The starting design was an antibody Fv with no well-defined position on its target, a WYL domain-containing protein from Candidatus Aeolococcaceae. All structures here were computed, and so were the binding outcomes drawn from them; nothing was measured.

Target sequence: MPTHDVTRVIESAVGERQVLRVTYAALDGTTATIEVEPLAIRFNKSKHRVLWVWSRRHGHVEELLWDGIEGAVPTGENFAPRPWIEPES

Starting design: VH: QVQLVQSGAEVKKPGSSVKVSCKASGGSFSSYAISWVRQAPGQGLEWMGGIIPILGTANYAQKFQGRVTITADESTSTAYMELSSLRSEDTAVYYCARYSYAFDKWLSIWGQGTMVTVSS VL: DIQMTQSPSTLSASVGDRVTITCRASRDIDFYLAWYQQKPGKAPKLLIYLADDLESGVPSRFSGSGSGTEFTLTISSLQPDDFATYYCQQFYDEYPLTFGGGTKVEIK

Predicted complex (target, then binder):
């Protein structure tokens, strides 16, 4: 579950298109630090809050469960919009 | 507990402007979004626009684009809504309301409302 | 913009009645819908968010249902405190937020 300060960083990064380094605890109990382009904060179909990201490692949109986000730090890089990529509504 | 306290009632002439304040207390101001919603006498609720103070960017309903300016002052935890070129149809109660995150746009906390009367 | 249509506009009911209010969206809004209660001279009060999640402190006689384009607010057994006007609100797109026209629940 992200703290208030981490939430603020993510909201700012979505609005200003800042690349983030995110500390993420997966459901299998592993923790990883991943570099992502944060696109939107939404709810999935099960009504769990998610962060939609472009994964630079995998080259596609991924959903990170909000409650699995333990940290987020801007890298100092901004990213350009990808108009051929539309988050599913 | 967060509370939103609005400035007092105003009586204005057509063609003038009004600026309503909305002061937050009891919580963080910059992490939340403030919306402005008005209600004409006997009518329903109408969203006018909103602001996310940390981002400084305001969004407006198209009906009010060009007449409304929404701002925030983080140092005083106060949001402002200014409506210009007032007409009699702008007579309404103006509410500020807050949602917890920019992405959770249900309005969990409301100000008490500010009556603005526009008459000659 | 997404238009929200509420029905009925006015409803007469007695204490103890089951009351159902309907809200329809002009397009699919999934579950991005909230319900508010407003009493005369007061600000609206949030009852339900995300179509069916009850806000803290709201009595369990209130419930929401629906997804897509059709939503309902139900009061299982109307109490004297429930005579008020009820509004739905969508938050599917980024902006604008839009409200239904309201349903006034009056004593029969």
């Amino acid at each position: 579950m992200p703290t208030h300060d981490v939430t603020r960083v993510i909201e700012s990064a979505v609005g200003e298109r800042q690349v983030l380094r995110v500390t993420y605890a997966a459901l299998d109990g592993t923790t990883a630090t991943i570099e992502v382009e944060p696109l939107a904060i939404r709810f999935n179909k099960s009504k769990h809050r998610v962060l939609w990201v472009w994964s630079r490692r995998h080259g596609h949109v991924e959903e990170l469960l909000w409650d699995g986000i333990e940290g987020a730090v801007p890298t100092g890089e901004n990213f350009a919009p990808r108009p051929w990529i539309e988050p599913e509504s | 507990q967060v509370q939103l306290v609005q400035s007092g009632a105003e009586v204005k002439k057509p063609g003038s402007s009004v600026k309503v304040s909305c002061k937050a207390s009891g919580g963080s101001f910059s992490s939340y979004a403030i919306s402005w919603v008005r209600q004409a006498p006997g009518q329903g609720l109408e969203w006018m626009g909103g602001i996310i103070p940390i981002l400084g960017t305001a969004n407006y309903a198209q009906k009010f684009q060009g007449r409304v300016t929404i701002t925030a002052d983080e140092s005083t935890s106060t949001a402002y809504m200014e409506l210009s070129s007032l007409r009699s149809e702008d007579t309404a109660v103006y509410y500020c309301a807050r949602y917890s995150y920019a992405f959770d746009k249900w309005l969990s906390i409301w100000g008490q409302g500010t009556m603005v009367t526009v008459s000659s | 913009d997404i238009q929200m249509t509420q029905s009925p506009s006015t409803l007469s009911a007695s204490v103890g009645d089951r009351v159902t209010i309907t809200c329809r969206a002009s397009r699919d809004i999934d579950f991005y819908l909230a319900w508010y209660q407003q009493k005369p001279g007061k600000a609206p009060k949030l009852l339900i968010y995300l179509a069916d999640d009850l806000e803290s402190g709201v009595p369990s006689r209130f419930s929401g249902s629906g997804s897509g384009t059709e939503f309902t607010l139900t009061i299982s057994s109307l109490q004297p405190d429930d005579f008020a006007t009820y509004y739905c609100q969508q938050f599917y797109d980024e902006y604008p937020l839009t409200f239904g026209g309201g349903t006034k629940v009056e004593i029969k």

Residues are numbered sequentially along each chain, and those marked VH or VL belong to the binder. Each variant was built from and compared with the reference, the best design so far, which at first was the starting design.

The bottom line on VH Tyr101Phe/Phe103Trp was that predicted binding stayed about the same. In CDR-H3, VH Phe101 lay against target Thr7, Arg49 and Trp66, while VH Trp103 met target Glu11, Val14 and Ile41. These aromatic contacts brought no clear advantage, and the edits were dropped.

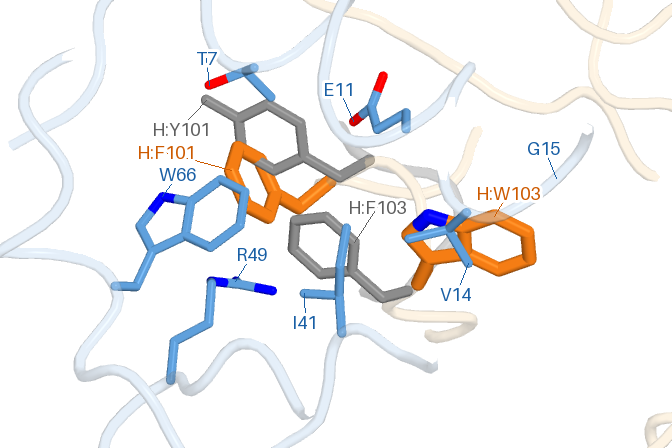
VH Tyr101Phe/Phe103Trp is shown with old side chains in gray, new ones in orange, and target residues, including Thr7, Glu11, Ile41 and Trp66, in blue. Only one of the repeated predictions is pictured each time, with dashes for its possible hydrogen bonds; only those that persist from model to model count as bonds in the text.

The VH Ala102Val/VL Tyr32Lys variant was predicted to engage the target less strongly than the reference. It enlarged a CDR-H3 side chain and traded a CDR-L1 ring for a flexible positive charge. Neither design had a reliable placement, so contacts could not explain the decline.

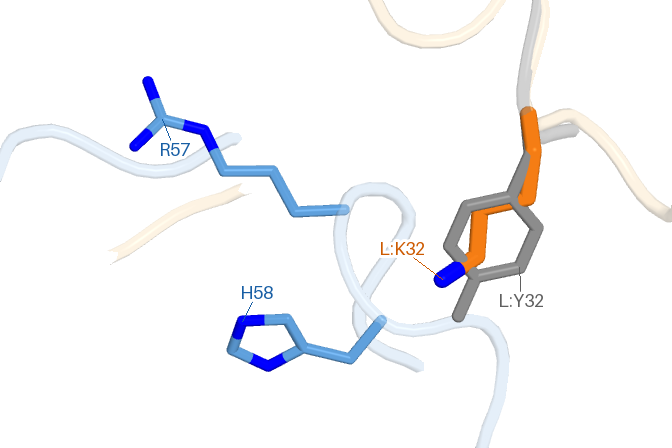
VL Tyr32Lys is shown near target Arg57 and His58, with the old binder laid onto the new pose.

Given VL Leu50Phe, the binder was expected to bind worse. The loss belonged to this one CDR-L2 edit, from a branched aliphatic side chain to a larger ring, but no dependable pose showed why. The starting design remained the reference.

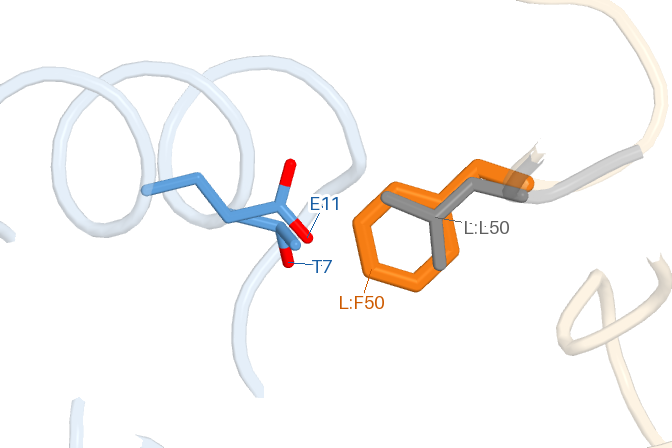
VL Leu50Phe is shown near target Thr7 and Glu11, with the old binder laid onto the new pose.

The pair VH Leu55Tyr/VL Tyr32Phe underperformed the reference in predicted binding. It added a ring to CDR-H2 and removed a hydroxyl from CDR-L1. The binder's position was still uncertain, leaving the cause unknown, and neither edit was kept.

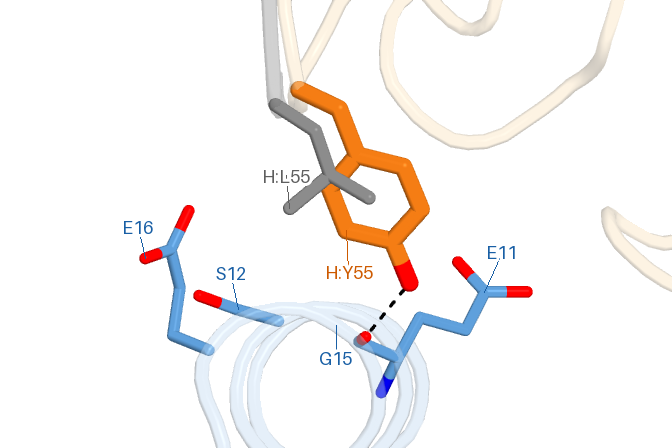
VH Leu55Tyr is shown with target Glu11, Ser12, Gly15 and Glu16.

For VH Tyr101Glu with VL Asp30Ile/Tyr92Asn, the result was improved predicted binding. The binder now had a defined pose. VL Asn92 in CDR-L3 hydrogen-bonded to target Arg42, VL Ile30 grazed target Arg42 and Glu86, and VH Glu101 made no consistent contact. An amide is a good partner for arginine, and removing an aspartate near target Glu86 may have eased repulsion, but no edit could be credited alone. All three entered the new reference.

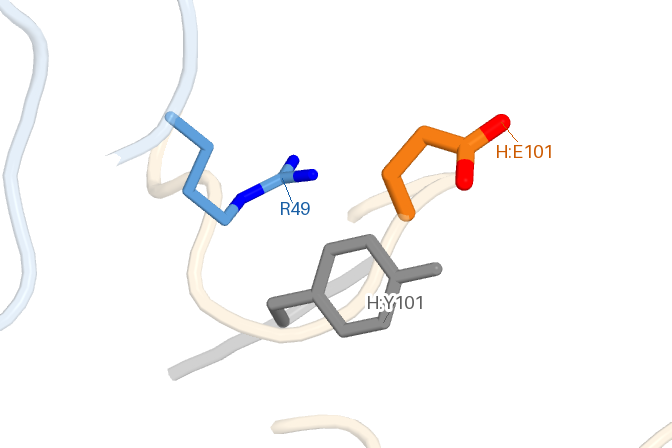
VH Tyr101Glu is shown with target Arg49, with the old binder laid onto the new pose.

The VH Leu55Met variant was modelled to engage the target about as strongly as the reference. Leucine had rested on target Glu11, whereas methionine rested on neighbouring Ser12 in the same helix. One nonpolar side chain apparently served as well as the other, and leucine stayed.

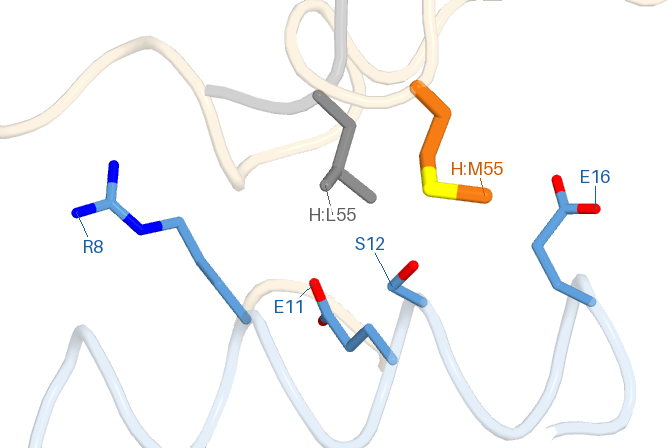
VH Leu55Met is shown with target Arg8, Glu11, Ser12 and Glu16.

With VH Pro53Ile/Tyr99Ser/Phe103Leu, the binder was expected to bind better. VH positions 53 and 99 had no stable contact before or after. VH Leu103 kept the phenylalanine's contacts with target Thr7, Glu11, Ile41 and Trp66 and added Arg49. Leucine may have fitted this partly hydrophobic patch more closely, although the other edits could have helped by reshaping their loops. This variant became the reference.

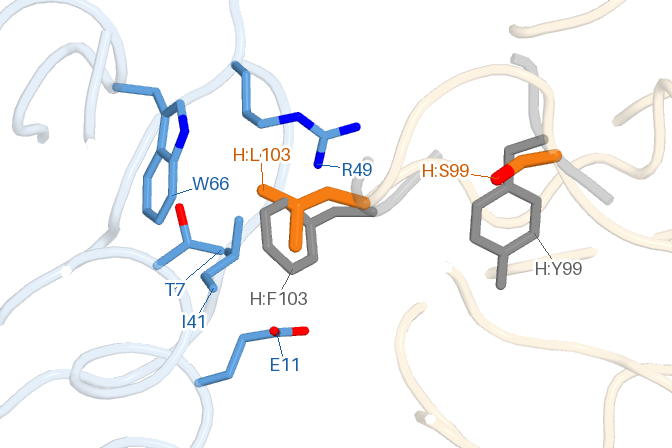
VH Tyr99Ser/Phe103Leu is shown with target Thr7, Glu11, Ile41, Arg49 and Trp66.

The set VH Ile54Ser/Leu55Gln with VL Tyr32Ala fell far below the reference in predicted binding. VH Ile54 had lain against target Arg8 and hydrogen-bonded to it through its own backbone, while VH Leu55 touched target Glu11. VL Tyr32 had covered target Arg42 and Phe43, with hydrogen bonds to the Phe43 backbone and to Glu86. Smaller or more polar replacements probably cost packing on both chains. The variant had no reliable pose and was discarded.

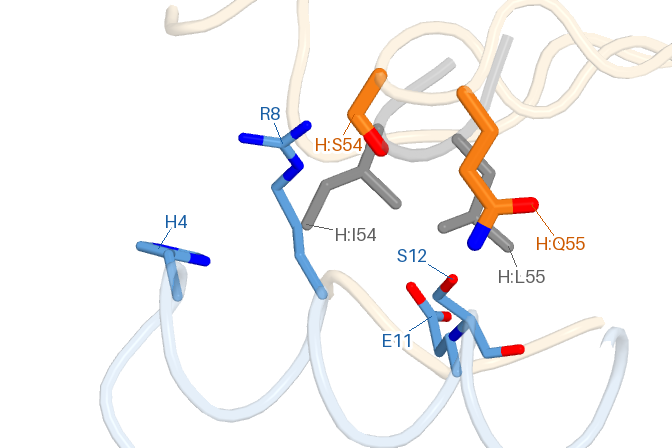
VH Ile54Ser/Leu55Gln is shown with target His4, Arg8, Glu11 and Ser12.

The verdict on VH Ile54Tyr with VL Leu50Tyr/Asn92Glu was far poorer predicted binding. In the reference, VH Ile54 met target Arg8 and VL Asn92 bonded to target Arg42. VL Leu50 sat against target Phe43 and Lys47, its backbone hydrogen-bonding to the lysine. The tyrosines may have crowded these sites, and offering the arginine an acid did not rescue the combination. With the pose now uncertain, the causes could not be separated, and the reference stood.

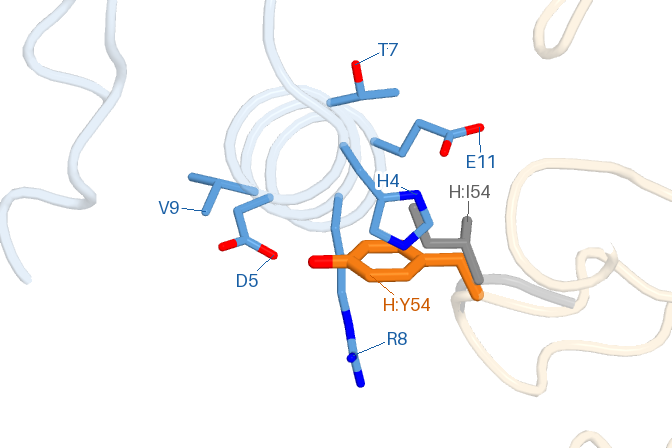
VH Ile54Tyr is shown near target His4, Thr7, Arg8 and Glu11, with the variant laid onto the earlier pose.

The VL Phe31Ile/Leu50Trp variant was predicted to engage the target far less strongly than the reference. VL Phe31 had spanned target Phe43, Asn44 and Lys47, sharing that surface with VL Leu50. Removing one ring and adding a larger one nearby may have spoiled the match in shape. No clear pose survived, and the edits were set aside.

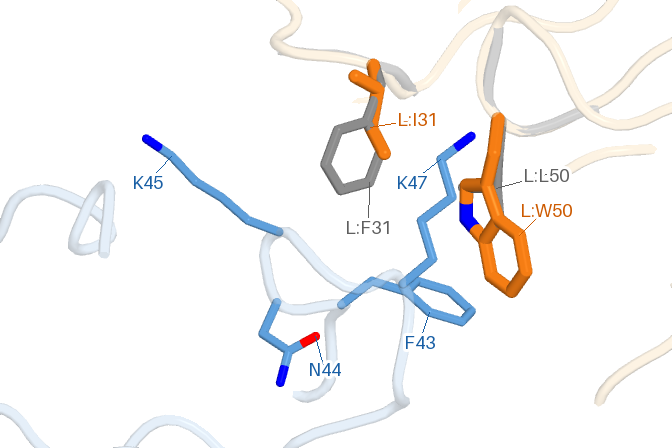
VL Phe31Ile/Leu50Trp is shown near target Phe43, Asn44, Lys45 and Lys47, with the variant laid onto the earlier pose.

Given VH Ile52Phe and VL Phe31Tyr/Tyr32Trp, the binder was expected to bind far worse. VH Ile52 had made no lasting contact, but both VL rings had pressed against target Phe43. Although they stayed aromatic, the binder could no longer be placed with confidence. Their extra bulk may not have fitted, or VH Phe52 may have disturbed CDR-H2. The reference was unchanged.

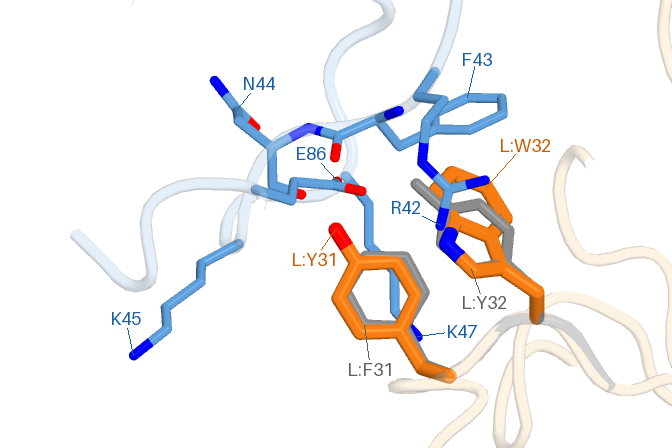
VL Phe31Tyr/Tyr32Trp is shown near target Arg42, Phe43, Lys47 and Glu86, with the variant laid onto the earlier pose.

The pair VL Glu94Tyr/Pro96Leu outperformed the reference in predicted binding. Neither original CDR-L3 residue had a consistent contact. VL Tyr94 now hydrogen-bonded to target Glu11, offering a donor where there had been a like charge, while VL Leu96 still lacked a partner. Target Arg42 also gained hydrogen bonds from VL Tyr32 and the backbone of VL Asn92, suggesting that the loops had settled differently. Both edits were carried forward, their separate contributions unknown.

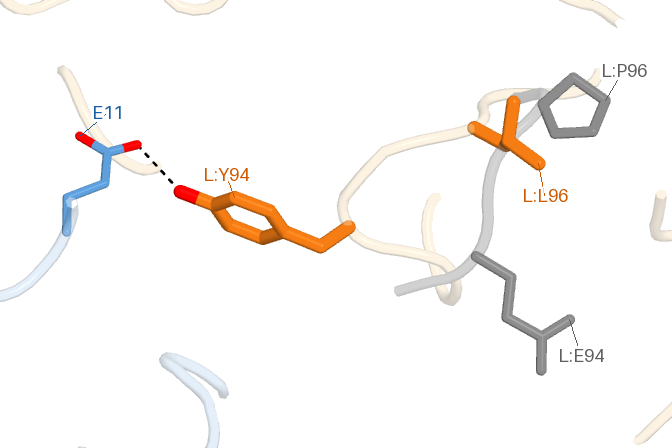
VL Glu94Tyr/Pro96Leu is shown with target Glu11, with the old binder laid onto the new pose.

The bottom line on VH Ile54Glu was improved predicted binding. In the latest reference, isoleucine had only leaned on target Arg8. Glutamate kept that packing, formed a salt bridge with the arginine, and both touched and hydrogen-bonded to target His4. This lone edit earned the credit, probably because a carboxylate complemented that positively charged part of the helix. The variant became the reference.

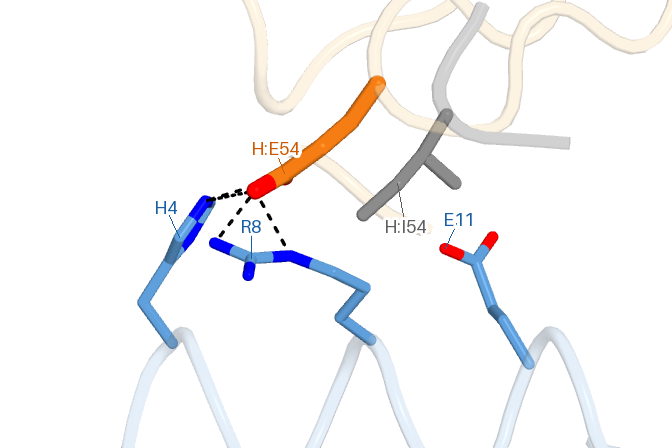
VH Ile54Glu is shown with target His4, Arg8 and Glu11.

The VH Phe-for-Leu exchange and VL Arg-for-Tyr exchange, VH Leu103Phe/VL Tyr94Arg, gave a variant modelled to engage the target far less strongly. VH Leu103 had occupied the patch around target Ile41 and Trp66, and VL Tyr94 had both bonded to and lain against target Glu11. Arginine might seem a natural partner for that acid, yet the pose became unreliable. Since an earlier reference held its pose with VH Phe103, the VL edit was the likelier cause, though it was not tested alone. Neither edit was kept.

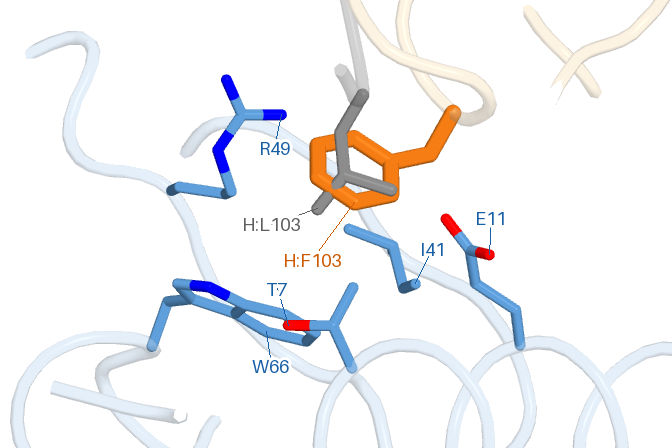
VH Leu103Phe is shown with target Thr7, Glu11, Ile41, Arg49 and Trp66.

With VH Glu54Ile/Asp104Thr and VL Tyr94Val, the binder was expected to bind far worse. The VH edits removed the acids that had formed salt bridges with target Arg8 and Arg49, and valine lacked the hydroxyl to bond with target Glu11. Losing these polar links together plausibly explained why no firm pose remained. The reference was retained.

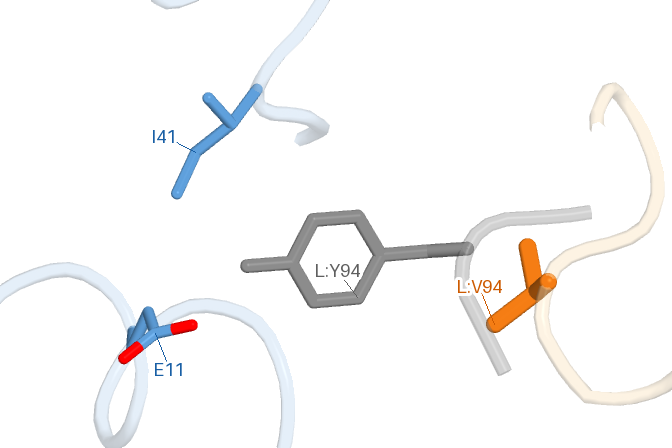
VL Tyr94Val is shown near target Glu11 and Ile41, with the variant laid onto the earlier pose.

The best design overall carried VH Pro53Ile/Ile54Glu/Tyr99Ser/Tyr101Glu/Phe103Leu and VL Asp30Ile/Tyr92Asn/Glu94Tyr/Pro96Leu. It was predicted to bind far better than the starting design, with moderate confidence in its modelled interface.

Final design: VH: QVQLVQSGAEVKKPGSSVKVSCKASGGSFSSYAISWVRQAPGQGLEWMGGIIIELGTANYAQKFQGRVTITADESTSTAYMELSSLRSEDTAVYYCARSSEALDKWLSIWGQGTMVTVSS VL: DIQMTQSPSTLSASVGDRVTITCRASRDIIFYLAWYQQKPGKAPKLLIYLADDLESGVPSRFSGSGSGTEFTLTISSLQPDDFATYYCQQFNDYYLLTFGGGTKVEIK

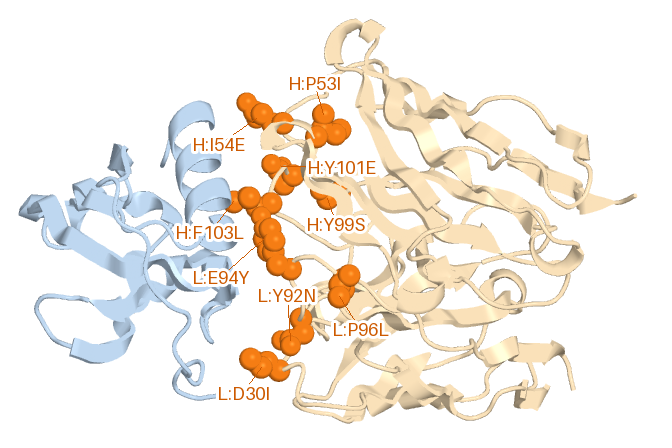
The whole final complex is shown with the target in pale blue, the binder in pale orange, and side chains that differ from the start as orange spheres.

Against this target, the predictions favored a binder that combined close packing with acids facing basic residues. VH Glu54 paired with target Arg8, VH Asp104 with target Arg49, and VL Asp52 and Asp53 with target Lys47. Of these, only VH Glu54 was tested alone. The favored design placed leucine at VH 103, against target Ile41 and Trp66, while either leucine or methionine served at VH 55. It surrounded target Phe43 with VL Phe31, VL Tyr32, VL Leu50 and VH Trp106. Neutral hydrogen-bonding side chains completed the interface, with VL Tyr32 and Asn92 holding target Arg42 and VL Tyr94 holding target Glu11.

The predictions disfavored every variant with an aromatic residue at VL 50 or a replacement at VL 31 or 32, even a conservative one. They also disfavored variants that gave up VL Tyr94 or the VH acids facing the target's arginines. Most of those edits came in groups, so these are cautions about combinations more than verdicts on single residues.